Substitutions in a minibinder against a MarR-type helix-turn-helix domain

The starting design was a helical minibinder of 84 residues, modelled against the mostly helical surface of an HTH marR-type domain-containing protein from Aestuariivirga.

Target sequence: MKYTRLRQAIAEAERKHGLHELDHVMRELLHDIAQACMNNERLRVTHLAKESTHGTFPTLNARLKKLVEGGWIERKDDEQDKRSVILEVTPKTIDAFTMISTALETQ

Starting binder: MSLEDLSDEELAERARNPRGPWDLAEIGRVYAERIRRASPERRRELLEELRRAGEEALRNHPEHLEFLVNFGERAAEYRARRNR

Modelled complex:
Amino acid sequence: MKYTRLRQAIAEAERKHGLHELDHVMRELLHDIAQACMNNERLRVTHLAKESTHGTFPTLNARLKKLVEGGWIERKDDEQDKRSVILEVTPKTIDAFTMISTALETQ
Amino acid sequence: MSLEDLSDEELAERARNPRGPWDLAEIGRVYAERIRRASPERRRELLEELRRAGEEALRNHPEHLEFLVNFGERAAEYRARRNR
Repeated sequence: MKYTRLRQAIAEAERKHGLHELDHVMRELLHDIAQACMNNERLRVTHLAKESTHGTFPTLNARLKKLVEGGWIERKDDEQDKRSVILEVTPKTIDAFTMISTALETQ
Repeated sequence: MSLEDLSDEELAERARNPRGPWDLAEIGRVYAERIRRASPERRRELLEELRRAGEEALRNHPEHLEFLVNFGERAAEYRARRNR
């Protein structure tokens, strides 16, 4: 019953780590940022806006600001290009996603 | 369109073909609400439908779960790089 256990693991992490405070679109955005970080990719806001399937740049930027305010991601200056901002996930995000991963490994 | 607005048939199709792992969680929540409001016979049908659809999704789309399953290892590597 992998599907049921996955659904339970996600729901528990959402409740315990506060992911339930983000709507569905916000959680998908956070997932994309986390994936880039874990793959050692330098994710720029401008690149994300071009590849986004969920809106215009103003909408994306508003969502990113909410993720920063909630402590899920950070913005860092790109030392190679001062006009660019790099997105990174915080320990809060890592802890939430790690809870899901750990629950799935014990299966 | 919100997942809550889908017909039972549309929701079942989405459950078999989720767009990603958070889509899986949202589909489960929509099913739970429909199950809560359903007659006893309908609840059994919805639960079995969700179970079958979820098993099919995992069989056909393992990539949706690979990131989450492997996250712990990736996070350990990420933290090591960040601390250098």

Binder helix 2 set W22 among target I10, L19, H31, F97 and I100. Helix 3 lay by the target's N-terminus, with binder L50 and L58 against target Y3. Along helix 4, binder F67, L68, F71 and Y78 covered a largely nonpolar stretch that included target M38, I94 and F97.

All structures and outcomes here were computed, and no affinity was measured. Each trial was compared with the parent sequence, meaning the best design up to that point. Substitutions always refer to the binder.

Trial 1 made E55D, and the modelled interface improved. The glutamate in helix 3 had only grazed target M1 and Y3, whereas the aspartate hydrogen-bonded to the backbone of both. The charge was unchanged, so the likely explanation was reach: a side chain shorter by one methylene placed its carboxylate where the target's main chain could meet it. E55D entered the parent sequence.

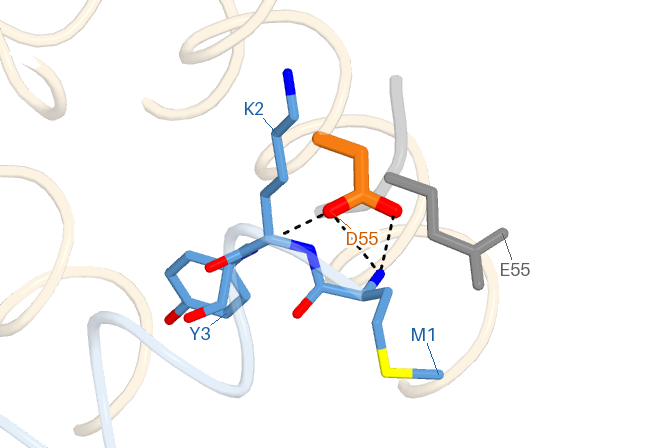
E55D beside target M1, K2 and Y3, with the old side chain in gray, the new one in orange and target residues in blue. These views use one predicted model apiece and draw its polar contacts as dashes; the description keeps to bonds found in a majority of the models.

Trial 2 combined V69L and R81A, with no appreciable predicted change. Leucine at 69 did what valine had done, lying against target L104 and keeping the backbone hydrogen bond to target S101. Alanine at 81 gave up the arginine's hydrogen bond and packing with target N40, which suggested that this contact at the far end of helix 4 contributed little. Neither substitution was kept.

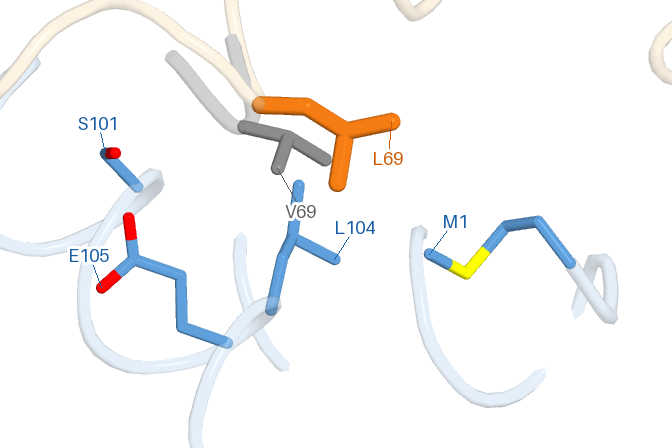
V69L with target M1, S101, L104 and E105.

Trial 3, E26M with L65Q, gave a predicted loss. Methionine at 26 rested on target H24 much as glutamate had, while the more polar glutamine at 65 left target L104 for M1. Binder W22 also lost its contact with target E14 and its backbone hydrogen bond to E28. Either substitution could have been responsible, and both were dropped.

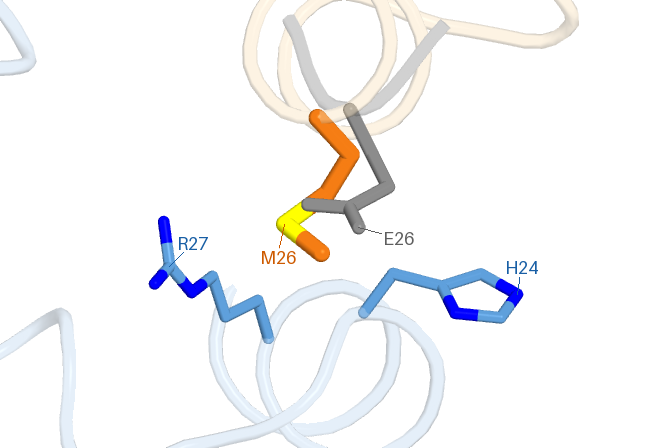
E26M near target H24 and R27.

In trial 4, L68G and F71W brought a large predicted loss. Binder L68 had covered target H31, F97 and I100, and F71 had covered M38, I94 and F97. The variant could not be placed reliably, so its contacts were unknown. Glycine removes a side chain and destabilizes helices, while tryptophan needs more room than phenylalanine, and either could have upset this closely packed face.

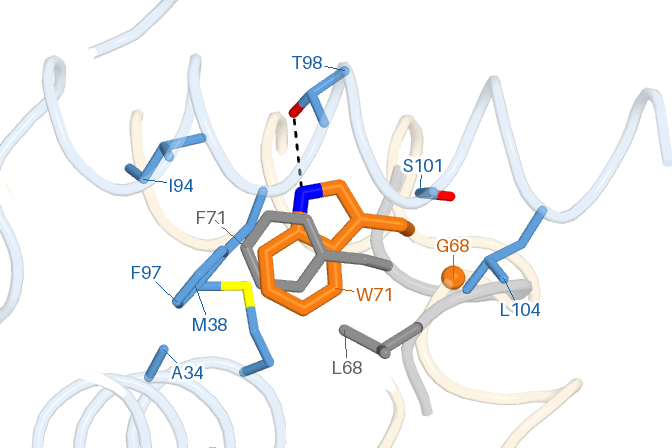
F71W and L68G with target A34, M38, I94, F97, T98, S101 and L104.

The substitutions in trial 5 were D55M and L58A, and the modelled interface deteriorated. Methionine could not reproduce the aspartate's hydrogen bonds to the target backbone, and alanine lost the leucine's packing against target K2, Y3 and L6. Both positions thus let go of the target's N-terminus, although their shares of the loss could not be separated.

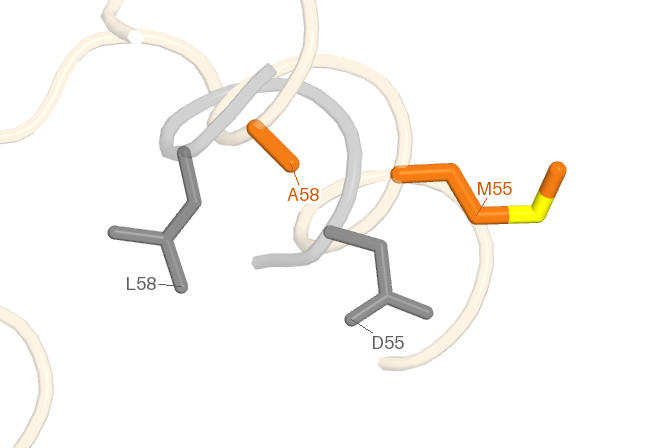
L58A and D55M, with the old binder laid onto the new pose and no target residue close enough to be drawn.

Trial 6 paired L3M with P21D, for a large predicted loss. Binder position 3, in a loop, went from a glancing contact with target H24 to nothing persistent. Aspartate at 21 still touched target H31, as proline had, but neighbouring W22 lost target E14, L19 and I100. A new charge beside the tryptophan may have disturbed its seating, though P21D was never tested alone.

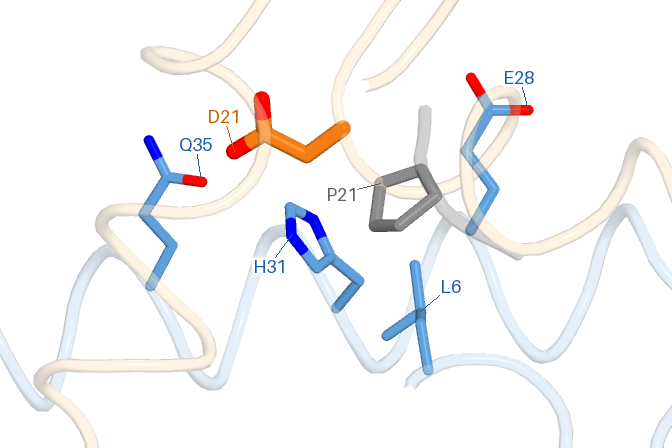
P21D with target L6, E28, H31 and Q35.

With D55S and Y78A in trial 7, the modelled interface deteriorated sharply. No dependable binding arrangement emerged. The parent sequence had used D55 to hydrogen-bond to the target's N-terminal backbone and Y78 to cover target C37, M38 and I94. Shortening both side chains plausibly weakened two widely separated parts of the interface at once.

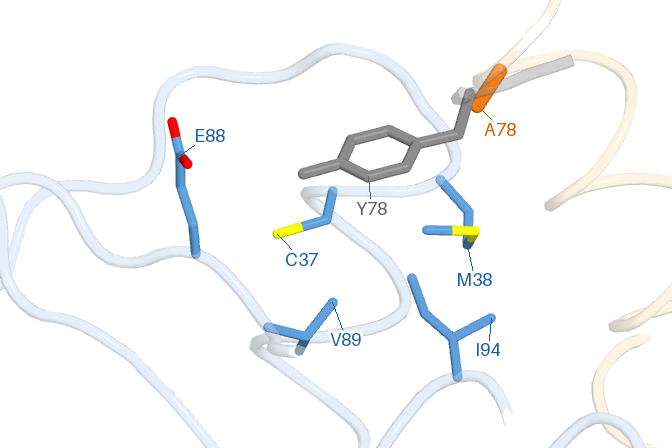
Y78A with target C37, M38, E88, V89 and I94.

Trial 8 introduced G54D and F67L, and a large predicted loss followed. Binder G54 had just brushed target Y3, while F67 had spanned target H31, A34, Q35, M38 and F97. Again the model settled on no trustworthy placement. Leucine lacks the ring's broad, flat surface, and aspartate adds bulk and charge where there had been no side chain, so both were candidate causes.

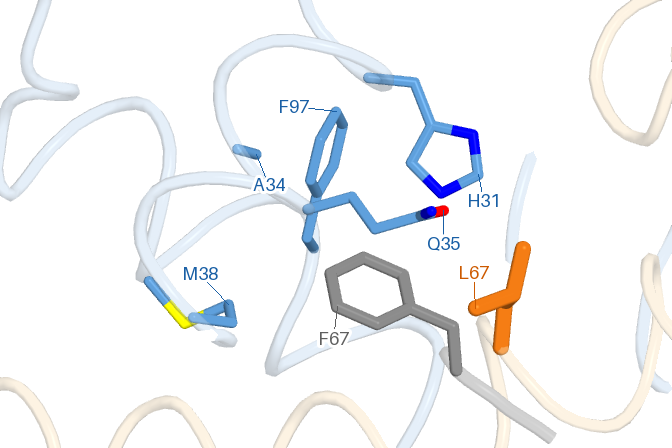
F67L with target H31, A34, Q35, M38 and F97.

Trial 9 tested L58F alone and produced a large predicted loss. Leucine had fitted against target K2, Y3 and L6, but phenylalanine kept only K2. Other binder residues took up contacts with target Y3 and L6, and binder W22 lost its hydrogen bond to target H31. Since both side chains are hydrophobic, shape was the probable difficulty, with the rigid ring shifting how the target's N-terminus sat.

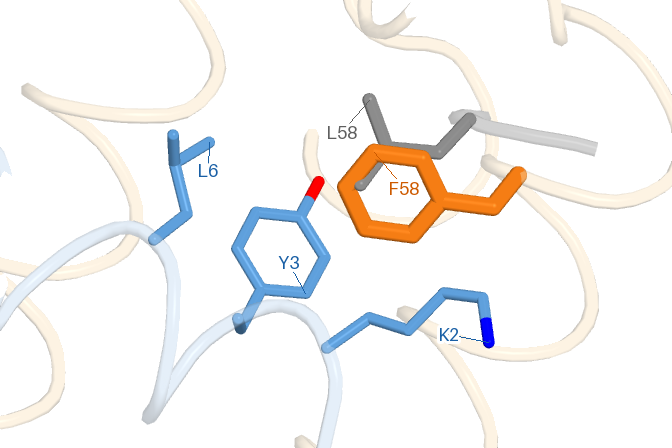
L58F beside target K2, Y3 and L6.

P21L and G72K, in trial 10, yielded a predicted gain. Position 21 exchanged proline's contact with target H31 for nonpolar packing of leucine on target L6. Lysine at 72 kept the backbone hydrogen bond to target S101 and added a salt bridge to E105; it also suits a helix better than glycine. Either could have helped, and the gain came even though binder W22 lost some contacts. Both joined E55D in the parent sequence.

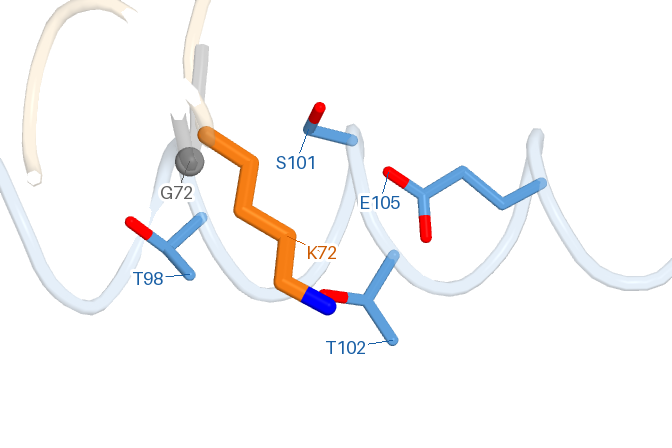
G72K with target T98, S101, T102 and E105.

Trial 11 made the single substitution D55W, and the modelled interface deteriorated greatly. Tryptophan leaned on target M1 in place of the aspartate's hydrogen bond to the backbone of target Y3. Binder L21 also left target L6, and W22 left H31. Together with the earlier variants at 55, this suggested that a short, well-placed carboxylate served better there than added surface.

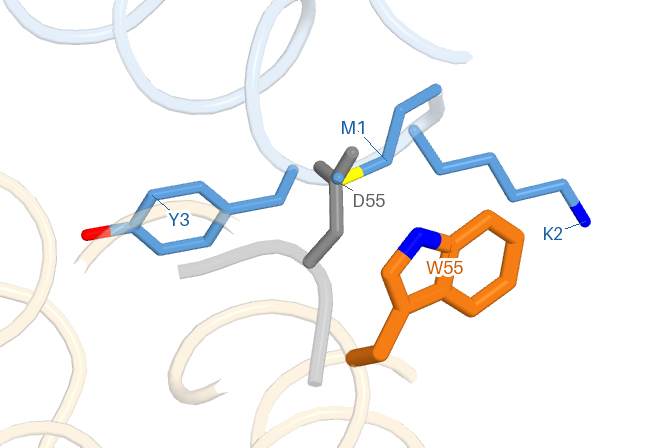
D55W beside target M1, K2 and Y3.

Trial 12 combined E26P with D55W, also at a large predicted loss. Proline gave up the glutamate's contact with target H24, and this time the tryptophan found no lasting partner. Proline can distort a helix, but D55W had caused a large loss by itself, so little could be concluded about position 26.

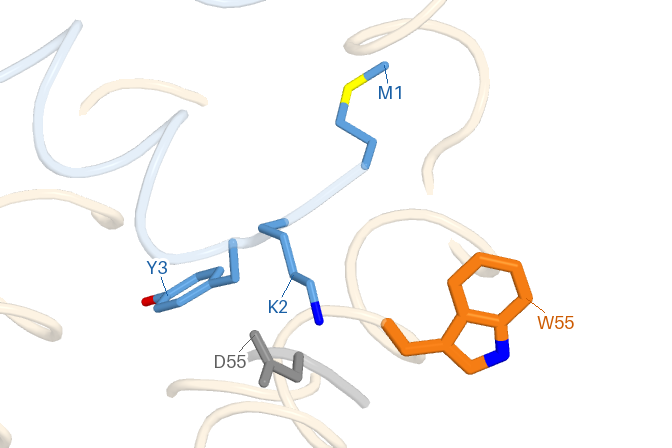
D55W, in the variant also carrying E26P, with target M1, K2 and Y3.

For L21I and G54P in trial 13, the result was a predicted loss. Isoleucine retained the leucine's contact with target L6, and proline pressed on target Y3 where glycine had only skimmed it, while binder L58 lost target L6. Proline within helix 3 may have strained the backbone, though the contacts alone did not identify a cause.

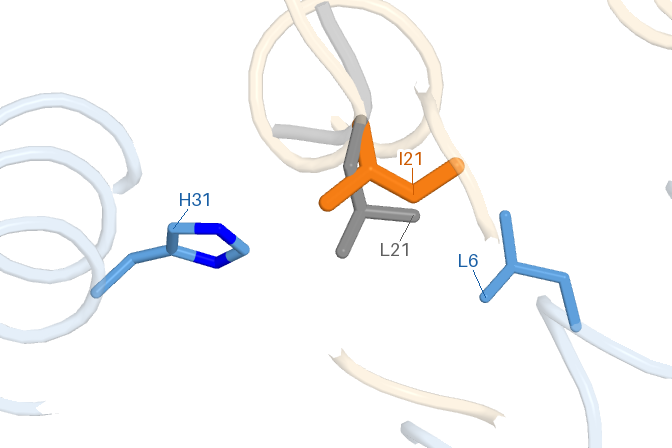
L21I with target L6 and H31.

Trial 14 brought in D23E and H64R, and the modelled interface improved. Aspartate at 23 had scarcely reached target E28; with glutamate, this position lay against target H24 and made a backbone hydrogen bond to E28. Histidine at 64 had had no regular partner, but the long, positive arginine formed salt bridges with target E28 and D32 and rested on H31. Binder W22 also regained target E14. Charge pairing was an attractive explanation, although neither substitution was isolated. Both were carried into the parent sequence.

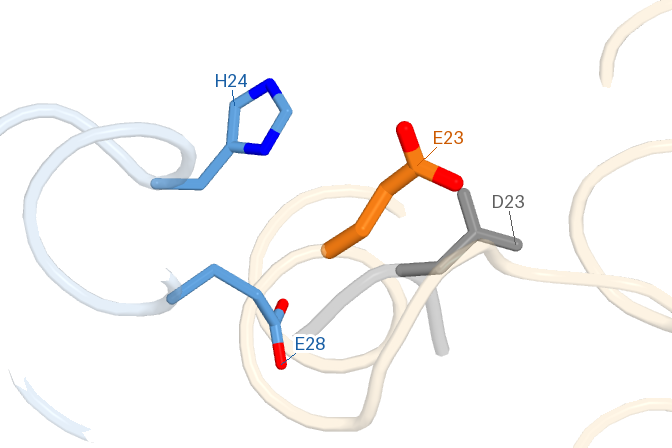
D23E beside target H24 and E28.

Trial 15, L58Y with F67Y, gave a large predicted loss. Tyrosine at 58 kept only a faint contact with target Y3, where leucine had engaged M1, K2, Y3 and L6, echoing L58F. Tyrosine at 67 left the phenylalanine's site around target A34 and M38 for I100, S101 and L104, and hydrogen-bonded to the backbone of F97. Helix 4 appeared to have shifted, but either substitution could have driven that.

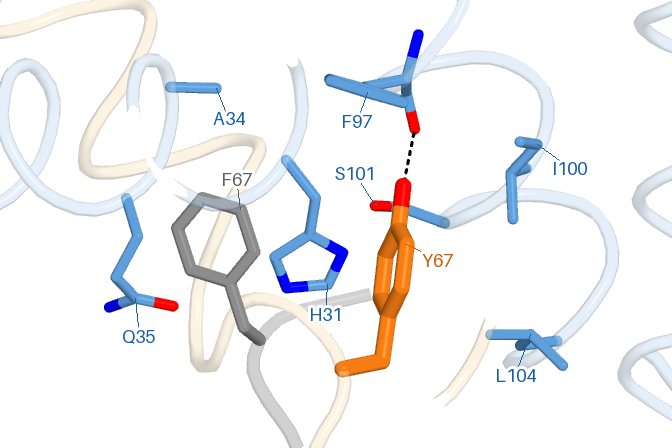
F67Y with target H31, A34, Q35, F97, I100, S101 and L104.

After L50E and R81E in trial 16, the modelled interface was essentially unchanged. Glutamate at 50 preserved the packing on target Y3, adding a hydrogen bond to it and a salt bridge to target R7. Glutamate at 81 lost the arginine's hydrogen bonds to the backbone of target C37 and M38. The effects may have cancelled, or both positions may simply have been tolerant, as trial 2 had suggested for 81. The parent sequence was retained.

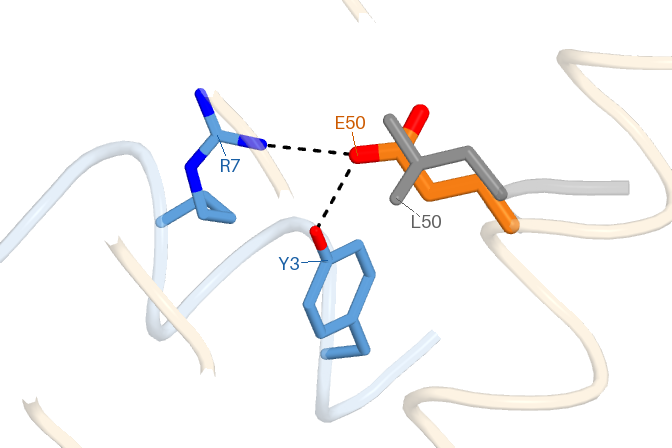
L50E with target Y3 and R7.

Trial 17 made E23R and L68A, and the modelled interface deteriorated markedly. Arginine at 23 lost the contact with target H24 and the backbone hydrogen bond to E28, despite a charge complementary to E28. Alanine at 68 made a backbone hydrogen bond to target S101 but no longer covered H31 and F97. The missing leucine bulk recalled L68G, though in both trials a second substitution could have contributed.

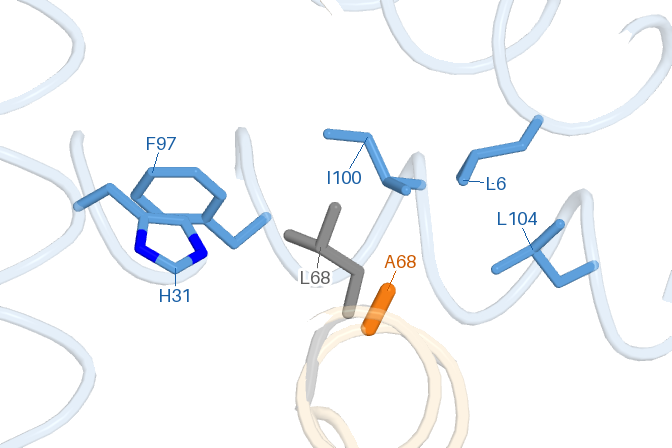
L68A with target L6, H31, F97, I100 and L104.

R19L and L50W, in trial 18, produced neither a clear predicted gain nor a loss. Binder loop position 19 stayed at the fringe, near target T53. Tryptophan at 50 lay against target Y3, as leucine had, while also hydrogen-bonding to it and reaching target R7. Position 50 evidently had room for very different side chains, but neither substitution was adopted.

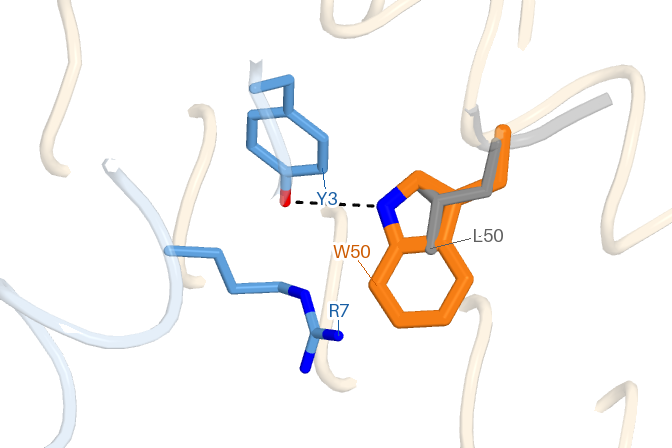
L50W with target Y3 and R7.

Trial 19 paired L50D with L68W and gave a large predicted loss. Aspartate at 50 made the same contacts with target Y3 and R7 as the tolerated glutamate, which pointed suspicion toward position 68 without proving it. There tryptophan extended beyond the leucine's partners, target H31 and F97, to I100, S101 and L104, while binder W22, E23 and E26 lost contacts. The larger ring may have made its own contacts at the expense of helix 2.

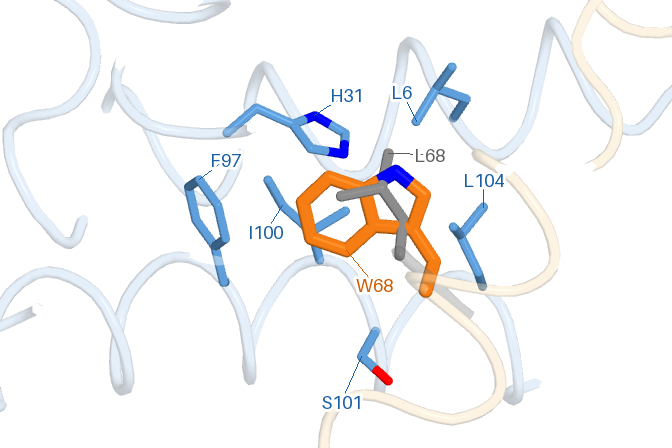
L68W with target L6, H31, F97, I100, S101 and L104.

The best design overall was therefore the one from trial 14, carrying P21L, D23E, E55D, H64R and G72K. It had a confidently modelled interface and represented a large predicted gain over the start.

Final binder: MSLEDLSDEELAERARNPRGLWELAEIGRVYAERIRRASPERRRELLEELRRAGDEALRNHPERLEFLVNFKERAAEYRARRNR

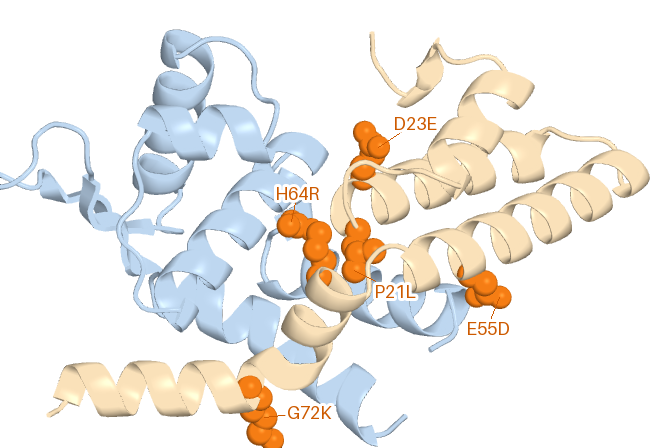
The whole final complex, with the target in pale blue, the binder in pale orange and side chains that differ from the start as orange spheres.

For this target, the predictions favored a nonpolar core of well-fitted side chains. Binder W22, which was never varied, sat among target I10, L19, H31, F97 and I100. On helix 4, the favored pattern was phenylalanine at 67 and 71, leucine at 68 and tyrosine at 78, covering the surface around target M38, I94 and F97, although the evidence came from paired substitutions. At the target's N-terminus, single substitutions supported aspartate at binder 55, for hydrogen bonding to the backbone, and leucine at 58, for packing on target Y3 and L6.

Around that core, the predictions favored leucine at binder 21 together with lysine at 72, and glutamate at 23 together with arginine at 64, facing the acidic target E28 and D32. The lysine's salt bridge to target E105 was absent from the final model, making it a less certain feature. Binder positions 19, 50, 69 and 81 tolerated change without predicted benefit. The changes to avoid, by these predictions, were large aromatic rings at 55 or 58 and, more tentatively, a smaller or larger side chain at 68, replacement of F67 or G54, and an aspartate at 21.